# Reading a minibinder's interface with a YlbF family regulator

A tyrosine stands in the middle of a largely helical site on a YlbF family regulator from Anaerolinea thermolimosa, among greasy side chains and glutamates. Facing it is a 69-residue binder with two helices.

Target sequence: MKRLTPEIEQSAQRLGEVLRSSREVQAYLQASQEVAADPQARQWHTELESTYAHLLQRQAAGEIIPLHEIESFYRLEHQVSTHPLLLSQSHALELLKDLFTETHALLSAELGIDLREIIS

Starting binder: MARLSRYALERFIRRGRLIMNLLENYKRNNDDDDDDDDDDDDDDETYRRLRREFSGRLRHYEEEEERQL

Computed backbone of the complex, before any changes:
């Protein structure tokens, strides 16, 4: 029933506290809050992700995408790639991913176990 | 801000390659069909505009990625 010893639980909580106060996590949280407060930025970001996934599926199914849909996706991608709040969020997310990649690699090195193979 | 991160460049290039693939599939399919050519001028201009504009952006970012190594 209890999976964590007190020592492991306390260490995980301490790591979480330190990570949450890190520059990378705080920058991502703030950038995400600014996007959430901007309806246009939030809608474009969500629409881009959804449209990209749908286009990949339709292409894999052999569908020929009409030109007007390709143009719409191109314009949406351009809007996202030039929007300051979305650029800030995307940059912060990428730095956050770097932080967790480094943290994960350190844990794997200390254990001698590739944690990607266990958790995934 | 003037400098894009490696990760921002990589994401744009990935999406841009999808756009190029979609355009190529559209062109290949259109070249094979002869019966529905009534609006070719508008579609042909749209295709060339998208390909020109987007090829320029994609080429620019690929060159920027190589500069950053």
């Amino acid at each position: 029933m209890k999976r964590l010893t007190p020592e492991i639980e306390q260490s995980a909580q301490r790591l979480g506290e330190v990570l949450r106060s890190s520059r990378e996590v705080q920058a991502y949280l703030q950038a995400s809050q600014e996007v959430a407060a901007d309806p246009q930025a939030r809608q474009w970001h969500t629409e881009l992700e959804s449209t990209y996934a749908h286009l990949l599926q339709r292409q894999a199914a052999g569908e020929i995408i009409p030109l007007h849909e390709i143009e719409s996706f191109y314009r949406l991608e351009h809007q996202v790639s030039t929007h300051p709040l979305l650029l800030s969020q995307s940059h912060a997310l990428e730095l956050l991913k770097d932080l967790f990649t480094e943290t994960h690699a350190l844990l794997s090195a200390e254990l001698g176990i590739d944690l990607r193979e266990i958790i995934s | 801000m003037a400098r894009l991160s490696r990760y921002a460049l990589e994401r744009f290039i990935r999406r841009g390659r999808l756009i190029m693939n979609l355009l190529e599939n559209y062109k290949r399919n259109n070249d094979d069909d002869d019966d529905d050519d009534d609006d070719d001028d508008d579609d042909d201009e749209t295709y060339r505009r998208l390909r020109r504009e987007f090829s320029g952006r994609l080429r620019h970012y690929e060159e920027e990625e190589e500069r950053q190594l």

All structures and outcomes here come from computation, so treat them as plausible guesses, not measurements. Each candidate edits the binder and is compared with the working design, the best so far.

## 1. N29Q + D43E

What is the verdict on N29Q + D43E: a help, a hindrance or neither?

Result: Neither, by prediction. Each edit lengthens a side chain while preserving its chemistry. Q29 in helix 1 still rests on target I64, and E43 in helix 2 only grazes target L67, as the aspartate did. The starting binder remains the working design.

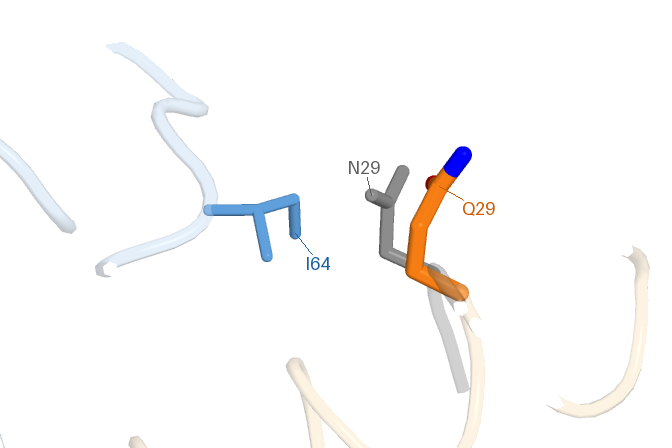
N29Q beside target I64, with the old side chain gray, the new one orange and target residues blue. Only one of the repeated predictions is pictured each time, with dashes for its possible hydrogen bonds; a bond that most other predictions lack is treated as absent in the text.

## 2. L22R + R57Q

Is L22R + R57Q a gain-of-affinity pair?

Result: No, predicted affinity falls sharply, and no reliable pose emerges. In helix 1, L22 sat among target L55, Q59, I65 and I70, a mostly greasy setting for a charge. In helix 2, R57 lay against target Y74 and H78, hydrogen-bonded to H78 and S81, and formed a salt bridge with E77 that glutamine cannot make. Either edit could be responsible.

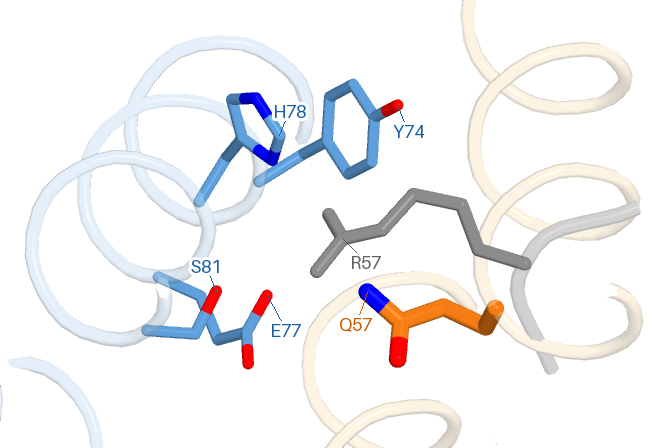
R57Q, overlaid on the earlier pose, with target Y74, E77, H78 and S81.

## 3. R15L + L23M + N29W + R57P

Can you order R15L + L23M + N29W + R57P without worrying about losing binding?

Result: No, binding is expected to drop. In helix 1, L15 keeps the arginine's contacts with target L48, Y52 and E77 and adds F73, while M23 and W29 stay on target I70 and I64. P57 loses the arginine's whole network and may also distort helix 2, making it the leading suspect.

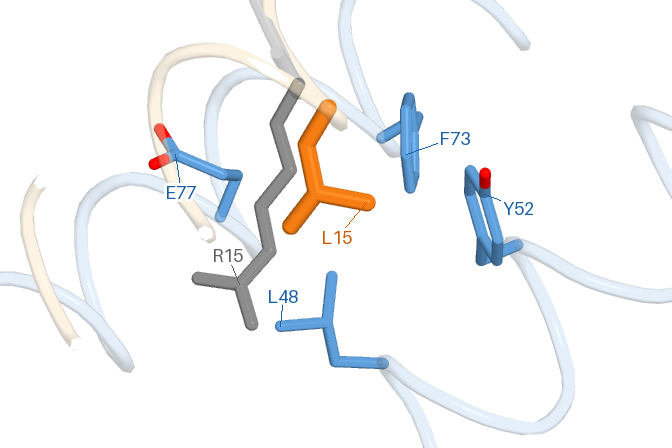
R15L among target L48, Y52, F73 and E77.

## 4. S5I + R14N

Does S5I + R14N improve binding, or is it a liability?

Result: It is a predicted liability. Loop residue 5 goes from brushing target H91 and E94 to leaning on L93, L96 and K97, while position 14 in helix 1 only skims target Y52 either way. Binder R11 loses its hydrogen bond to target S90, and binder F12 and L22 each lose some packing. The new greasy contact may come at the cost of the wider fit.

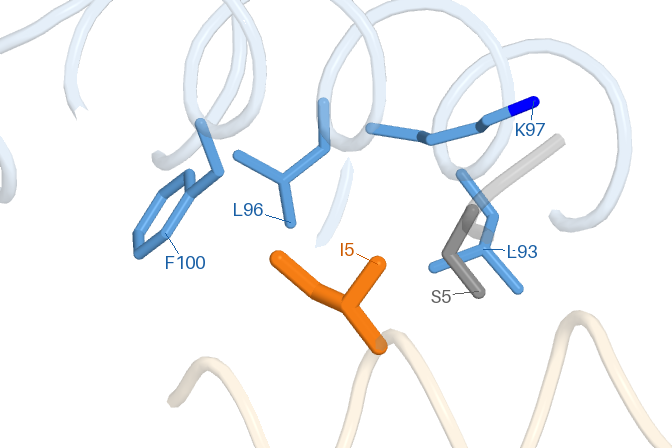
S5I near target L93, L96, K97 and F100, with the old binder overlaid on the new pose.

## 5. R15Y + Y26W

Would you call R15Y + Y26W a help, a hindrance or neither?

Result: A help, the model predicts. Y15 retains target L48, Y52 and E77 and also reaches F73. Further along helix 1, W26 lays a larger ring on target L67. Both could bury more nonpolar surface, though their shares cannot be separated. Both enter the working design.

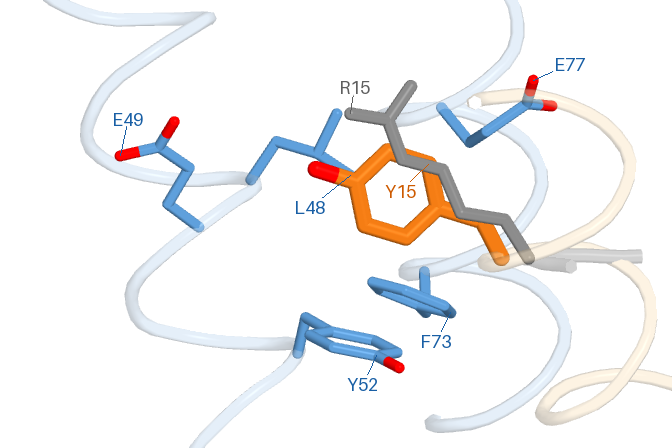
R15Y with target L48, E49, Y52, F73 and E77.

## 6. R14T + N21E + L22F + R57S

Does R14T + N21E + L22F + R57S bring a gain in affinity?

Result: No, computed affinity is much lower, with no dependable pose. Binder R14 had been lying on target Y52, and N21 just reached target Q59. Phenylalanine may crowd the pocket that held L22, and serine has neither the reach nor the charge to replace R57 at target E77.

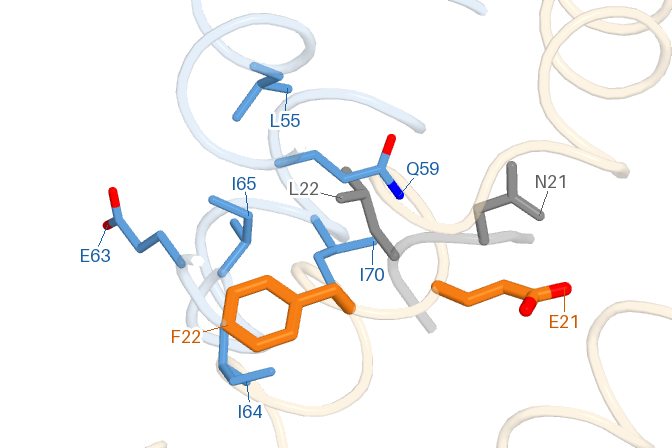
L22F and N21E, overlaid on the earlier pose, near target L55, Q59, E63, I64, I65 and I70.

## 7. R14N + Y15L + I19T + R49Y

Is R14N + Y15L + I19T + R49Y safe to order?

Result: No, predicted binding drops. N14 slips back from target Y52, and L15 gives up target L48 and E77. In helix 1, T19 loses the isoleucine's packing on target F73 and Y74. In helix 2, Y49 forfeits a salt bridge to target E71. All four thin the interface, so none can be singled out.

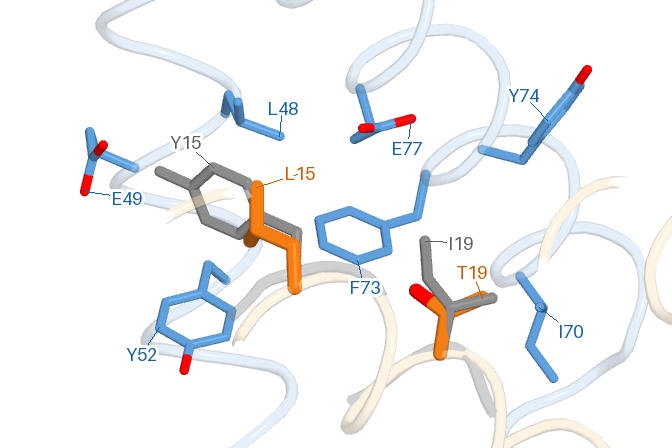
Y15L and I19T with target L48, E49, Y52, I70, F73, Y74 and E77.

## 8. Y7S + Y15R

Is Y7S + Y15R an improvement or a liability?

Result: Neither; it is predicted to be neutral. Position 7 in helix 1 trades packing on target S90 and E94 for a backbone hydrogen bond to E94. R15 covers the same residues as the tyrosine and adds a salt bridge to target E49, so a ring seems unnecessary there. The working design keeps both tyrosines.

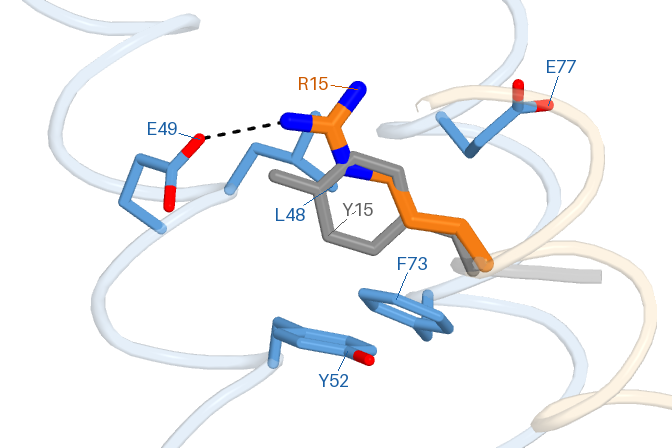
Y15R beside target L48, E49, Y52, F73 and E77.

## 9. Y15R + N29Q + E45R + F54M

Help, hindrance or neither: what does Y15R + N29Q + E45R + F54M do?

Result: A predicted help. In helix 2, flexible M54 settles against target Y74, which the phenylalanine had been merely brushing. R15 keeps target L48, Y52 and E77 but not F73, and Q29 stays on target I64. Position 45 has no lasting contact either way, though arginine makes this acidic binder less negative. M54 is a plausible contributor but is not tested alone. All four edits join the working design.

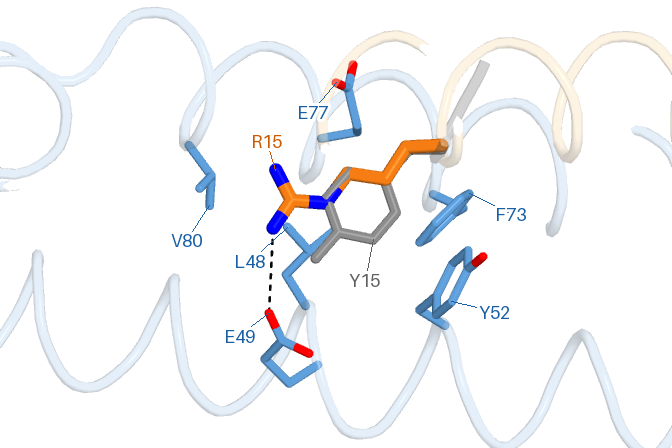
Y15R with target L48, E49, Y52, F73, E77 and V80.

## 10. N21A + N25Y + Y47E + E53D

Is N21A + N25Y + Y47E + E53D a gain-of-affinity combination?

Result: No, modelled affinity drops steeply and the pose becomes uncertain. Binder N21, N25 and Y47 had only glancing contacts, around target Q59, I64 and L67. Binder E53 hydrogen-bonded to target Y74, which aspartate may be too short to reach, and E47 would put a charge near target L67. These contacts do not fully explain so large a loss.

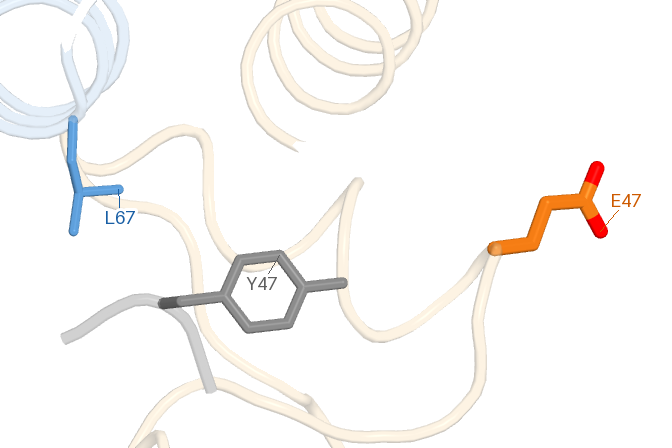
Y47E, overlaid on the earlier pose, next to target L67.

## 11. R15F + D43S + L50F + R57Y

Could you order R15F + D43S + L50F + R57Y without risking binding?

Result: No, a severe loss is predicted, with no trustworthy pose. Binder L50 fitted against target E71 and Y74, where a ring may be too bulky. Y57 cannot form the salt bridge to target E77. F15 removes another positive charge, although tyrosine was tolerated there, and S43 shortens a side chain that touched target L67. Blame cannot be assigned to one edit.

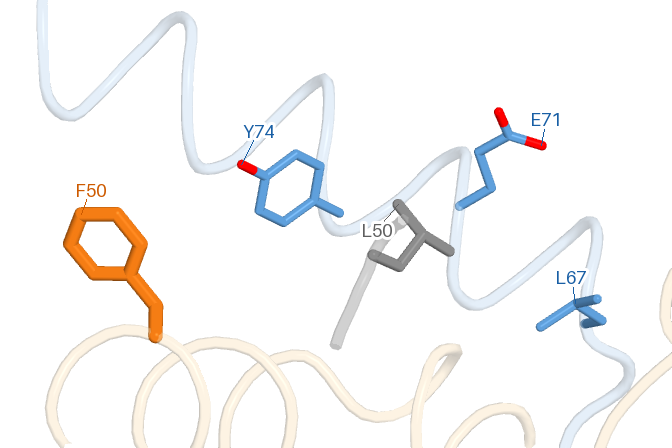
L50F, overlaid on the earlier pose, with target L67, E71 and Y74.

## 12. L4P + R15H + L22E + R57E

Does L4P + R15H + L22E + R57E strengthen binding or undermine it?

Result: It is a major predicted liability, and no convincing pose is found. E22 would bury a charge beside target I65 and I70, while E57 would face the like-charged target E77. H15 has less reach than the arginine spanning target L48, Y52 and E77. Loop residue L4 scarcely met target L87, so its replacement is a less obvious cause.

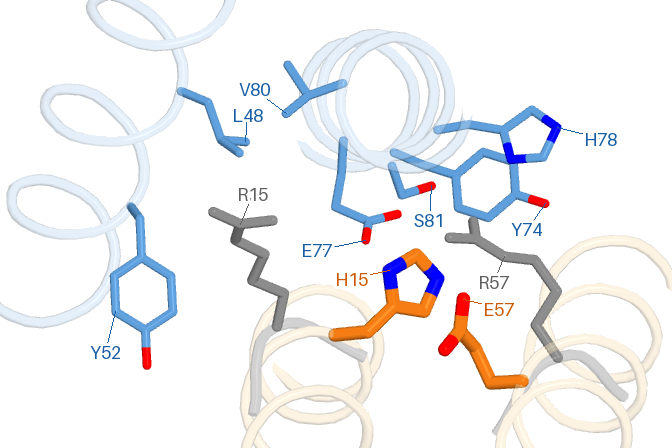
R15H and R57E, overlaid on the earlier pose, with target L48, Y52, Y74, E77, H78, V80 and S81.

## 13. F12A + L22I + D43A + L50I

What is your verdict on F12A + L22I + D43A + L50I?

Result: Neither help nor hindrance, by prediction. I22 preserves contact with target Q59, I65 and I70, and I50 with target E71 and Y74, suggesting that either leucine can give way to its isomer. A12 in helix 1 surrenders packing on target S81 and L87, and A43 loosens from target L67, at no evident net cost. The working design is unchanged.

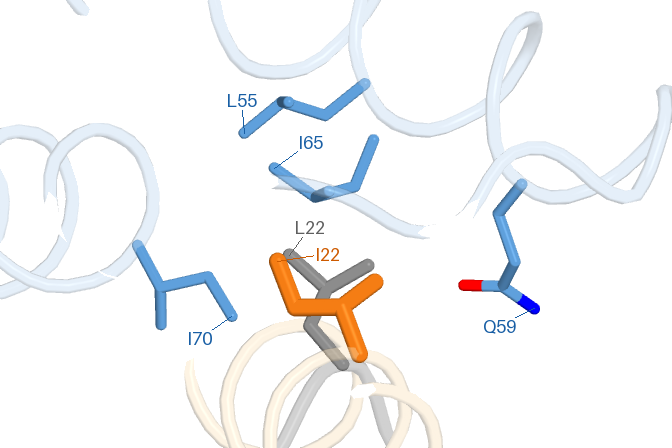
L22I among target L55, Q59, I65 and I70.

## 14. R11N + R14L + L22V + L50Q

Does affinity gain from R11N + R14L + L22V + L50Q?

Result: No, predicted affinity is far lower, and the binder has no settled pose. Binder R11 had hydrogen-bonded to target S90, and R14 had rested on target Y52; both replacements are shorter and uncharged. Valine may underfill the pocket around position 22, and Q50 brings a polar amide to the ring of target Y74. Several small losses may add up.

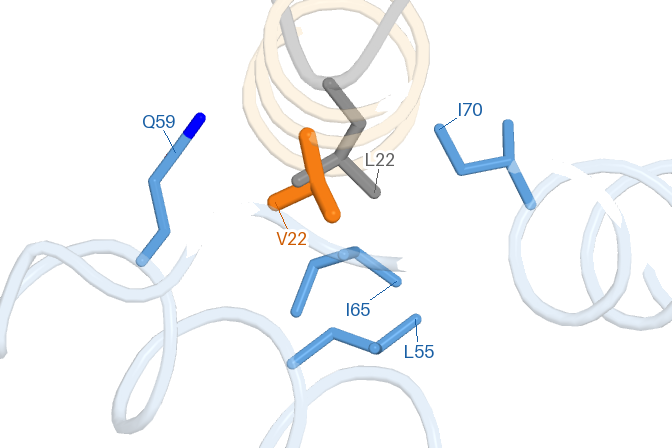
L22V, overlaid on the earlier pose, with target L55, Q59, I65 and I70.

## 15. R6D + I19L + R49M + R57E

Can R6D + I19L + R49M + R57E be ordered with no fear for binding?

Result: No, binding is expected to weaken. D6 in helix 1 loses a backbone hydrogen bond to target E94. M49 and E57 lose the salt bridges to target E71 and E77, although E57 still contacts target Y74 and H78. L19 holds target F73 and Y74 but releases E77. Stripping arginines from a face that meets several glutamates is a likely explanation.

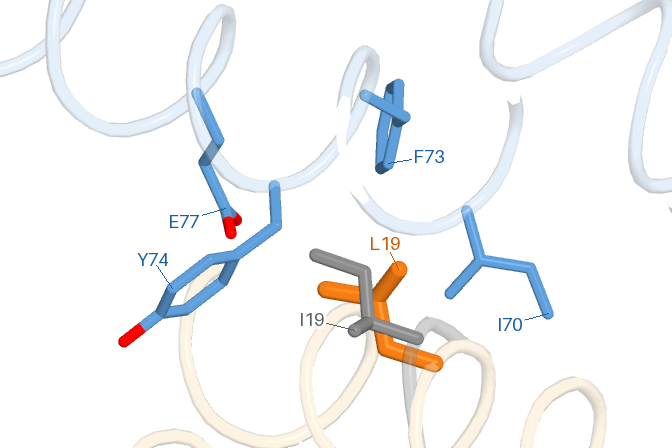
I19L with target I70, F73, Y74 and E77.

## 16. F12A + D36T

Does F12A + D36T improve binding, or is it a liability?

Result: Neither; predicted binding holds. Loop position 36 makes no stable contact before or after. A12 again lets go of target S81 and L87, but binder L4 now rests on both, perhaps compensating. The working design retains F12 and D36.

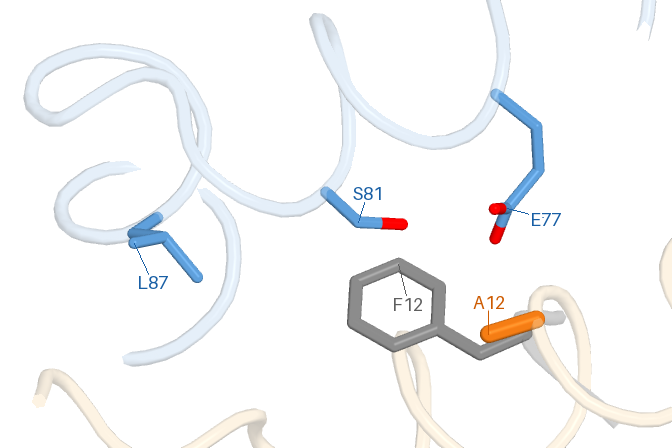
F12A near target E77, S81 and L87.

## 17. N21R + L50I

Is N21R + L50I a help, a hindrance or neither?

Result: Neither, according to the model. R21 grazes target Q59 just as the asparagine did, and I50 again matches leucine against target E71 and Y74. Binder R6 picks up salt bridges to target E94 and D98 without an overall benefit. Neither edit is carried forward.

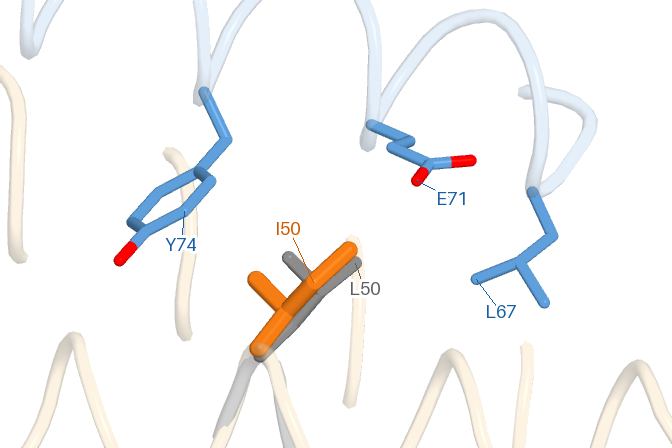
L50I beside target L67, E71 and Y74.

## 18. R6E + I19T

Is R6E + I19T a gain-of-affinity pair?

Result: No, it reduces predicted affinity. E6 keeps the backbone hydrogen bond to target E94 but sets a negative charge beside it. Smaller, more polar T19 abandons packing on target F73, Y74 and E77, making only light contact with I70 and F73. Repulsion and poorer filling could both contribute.

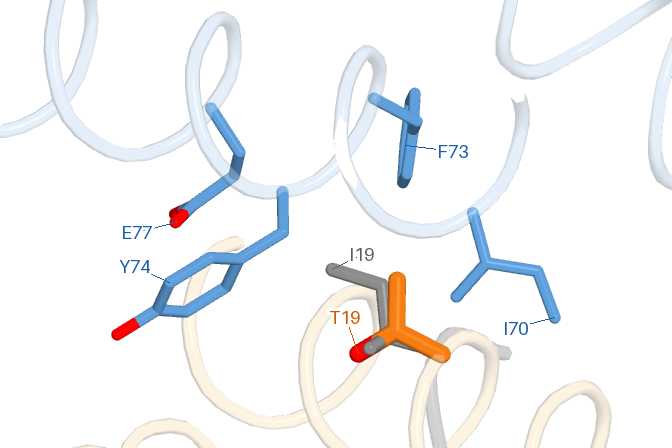
I19T with target I70, F73, Y74 and E77.

## What this target wants from a binder

The best design is candidate 9, which carries Y26W + N29Q + E45R + F54M relative to the start, with position 15 back to arginine. It is predicted to bind far better than the starting binder, through a confidently modelled interface.

Final binder: MARLSRYALERFIRRGRLIMNLLENWKRQNDDDDDDDDDDDDDDRTYRRLRREMSGRLRHYEEEEERQL

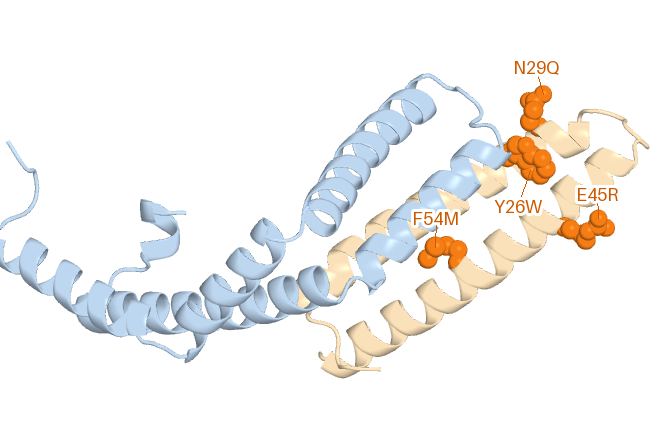
The final complex, with the target pale blue, the binder pale orange and side chains that differ from the start as orange spheres.

The predictions favor a nonpolar core along helix 1: binder L18 on target Y52, L56 and F73, I19 on F73 and Y74, leucine or isoleucine at 22 against I65 and I70, and L23 on I70. Binder W26 covers target I64 and L67. From helix 2, leucine or isoleucine at 50, M54 and a hydrogen bond from E53 surround target Y74.

They also favor arginines at the edges. Binder R57 pairs with target E77 and R49 with E71, while R14 rests on Y52 and R6 lies near E94. Binder position 15 accepts arginine or tyrosine across target L48, Y52 and E77, and position 12 seems forgiving.

Every candidate that replaces R57 fares worse in the predictions. So do those with a charged, aromatic or smaller residue at 22, threonine at 19, phenylalanine or glutamine at 50, or an acid at 6. These edits always come with others, so they are best avoided as likely rather than proven causes.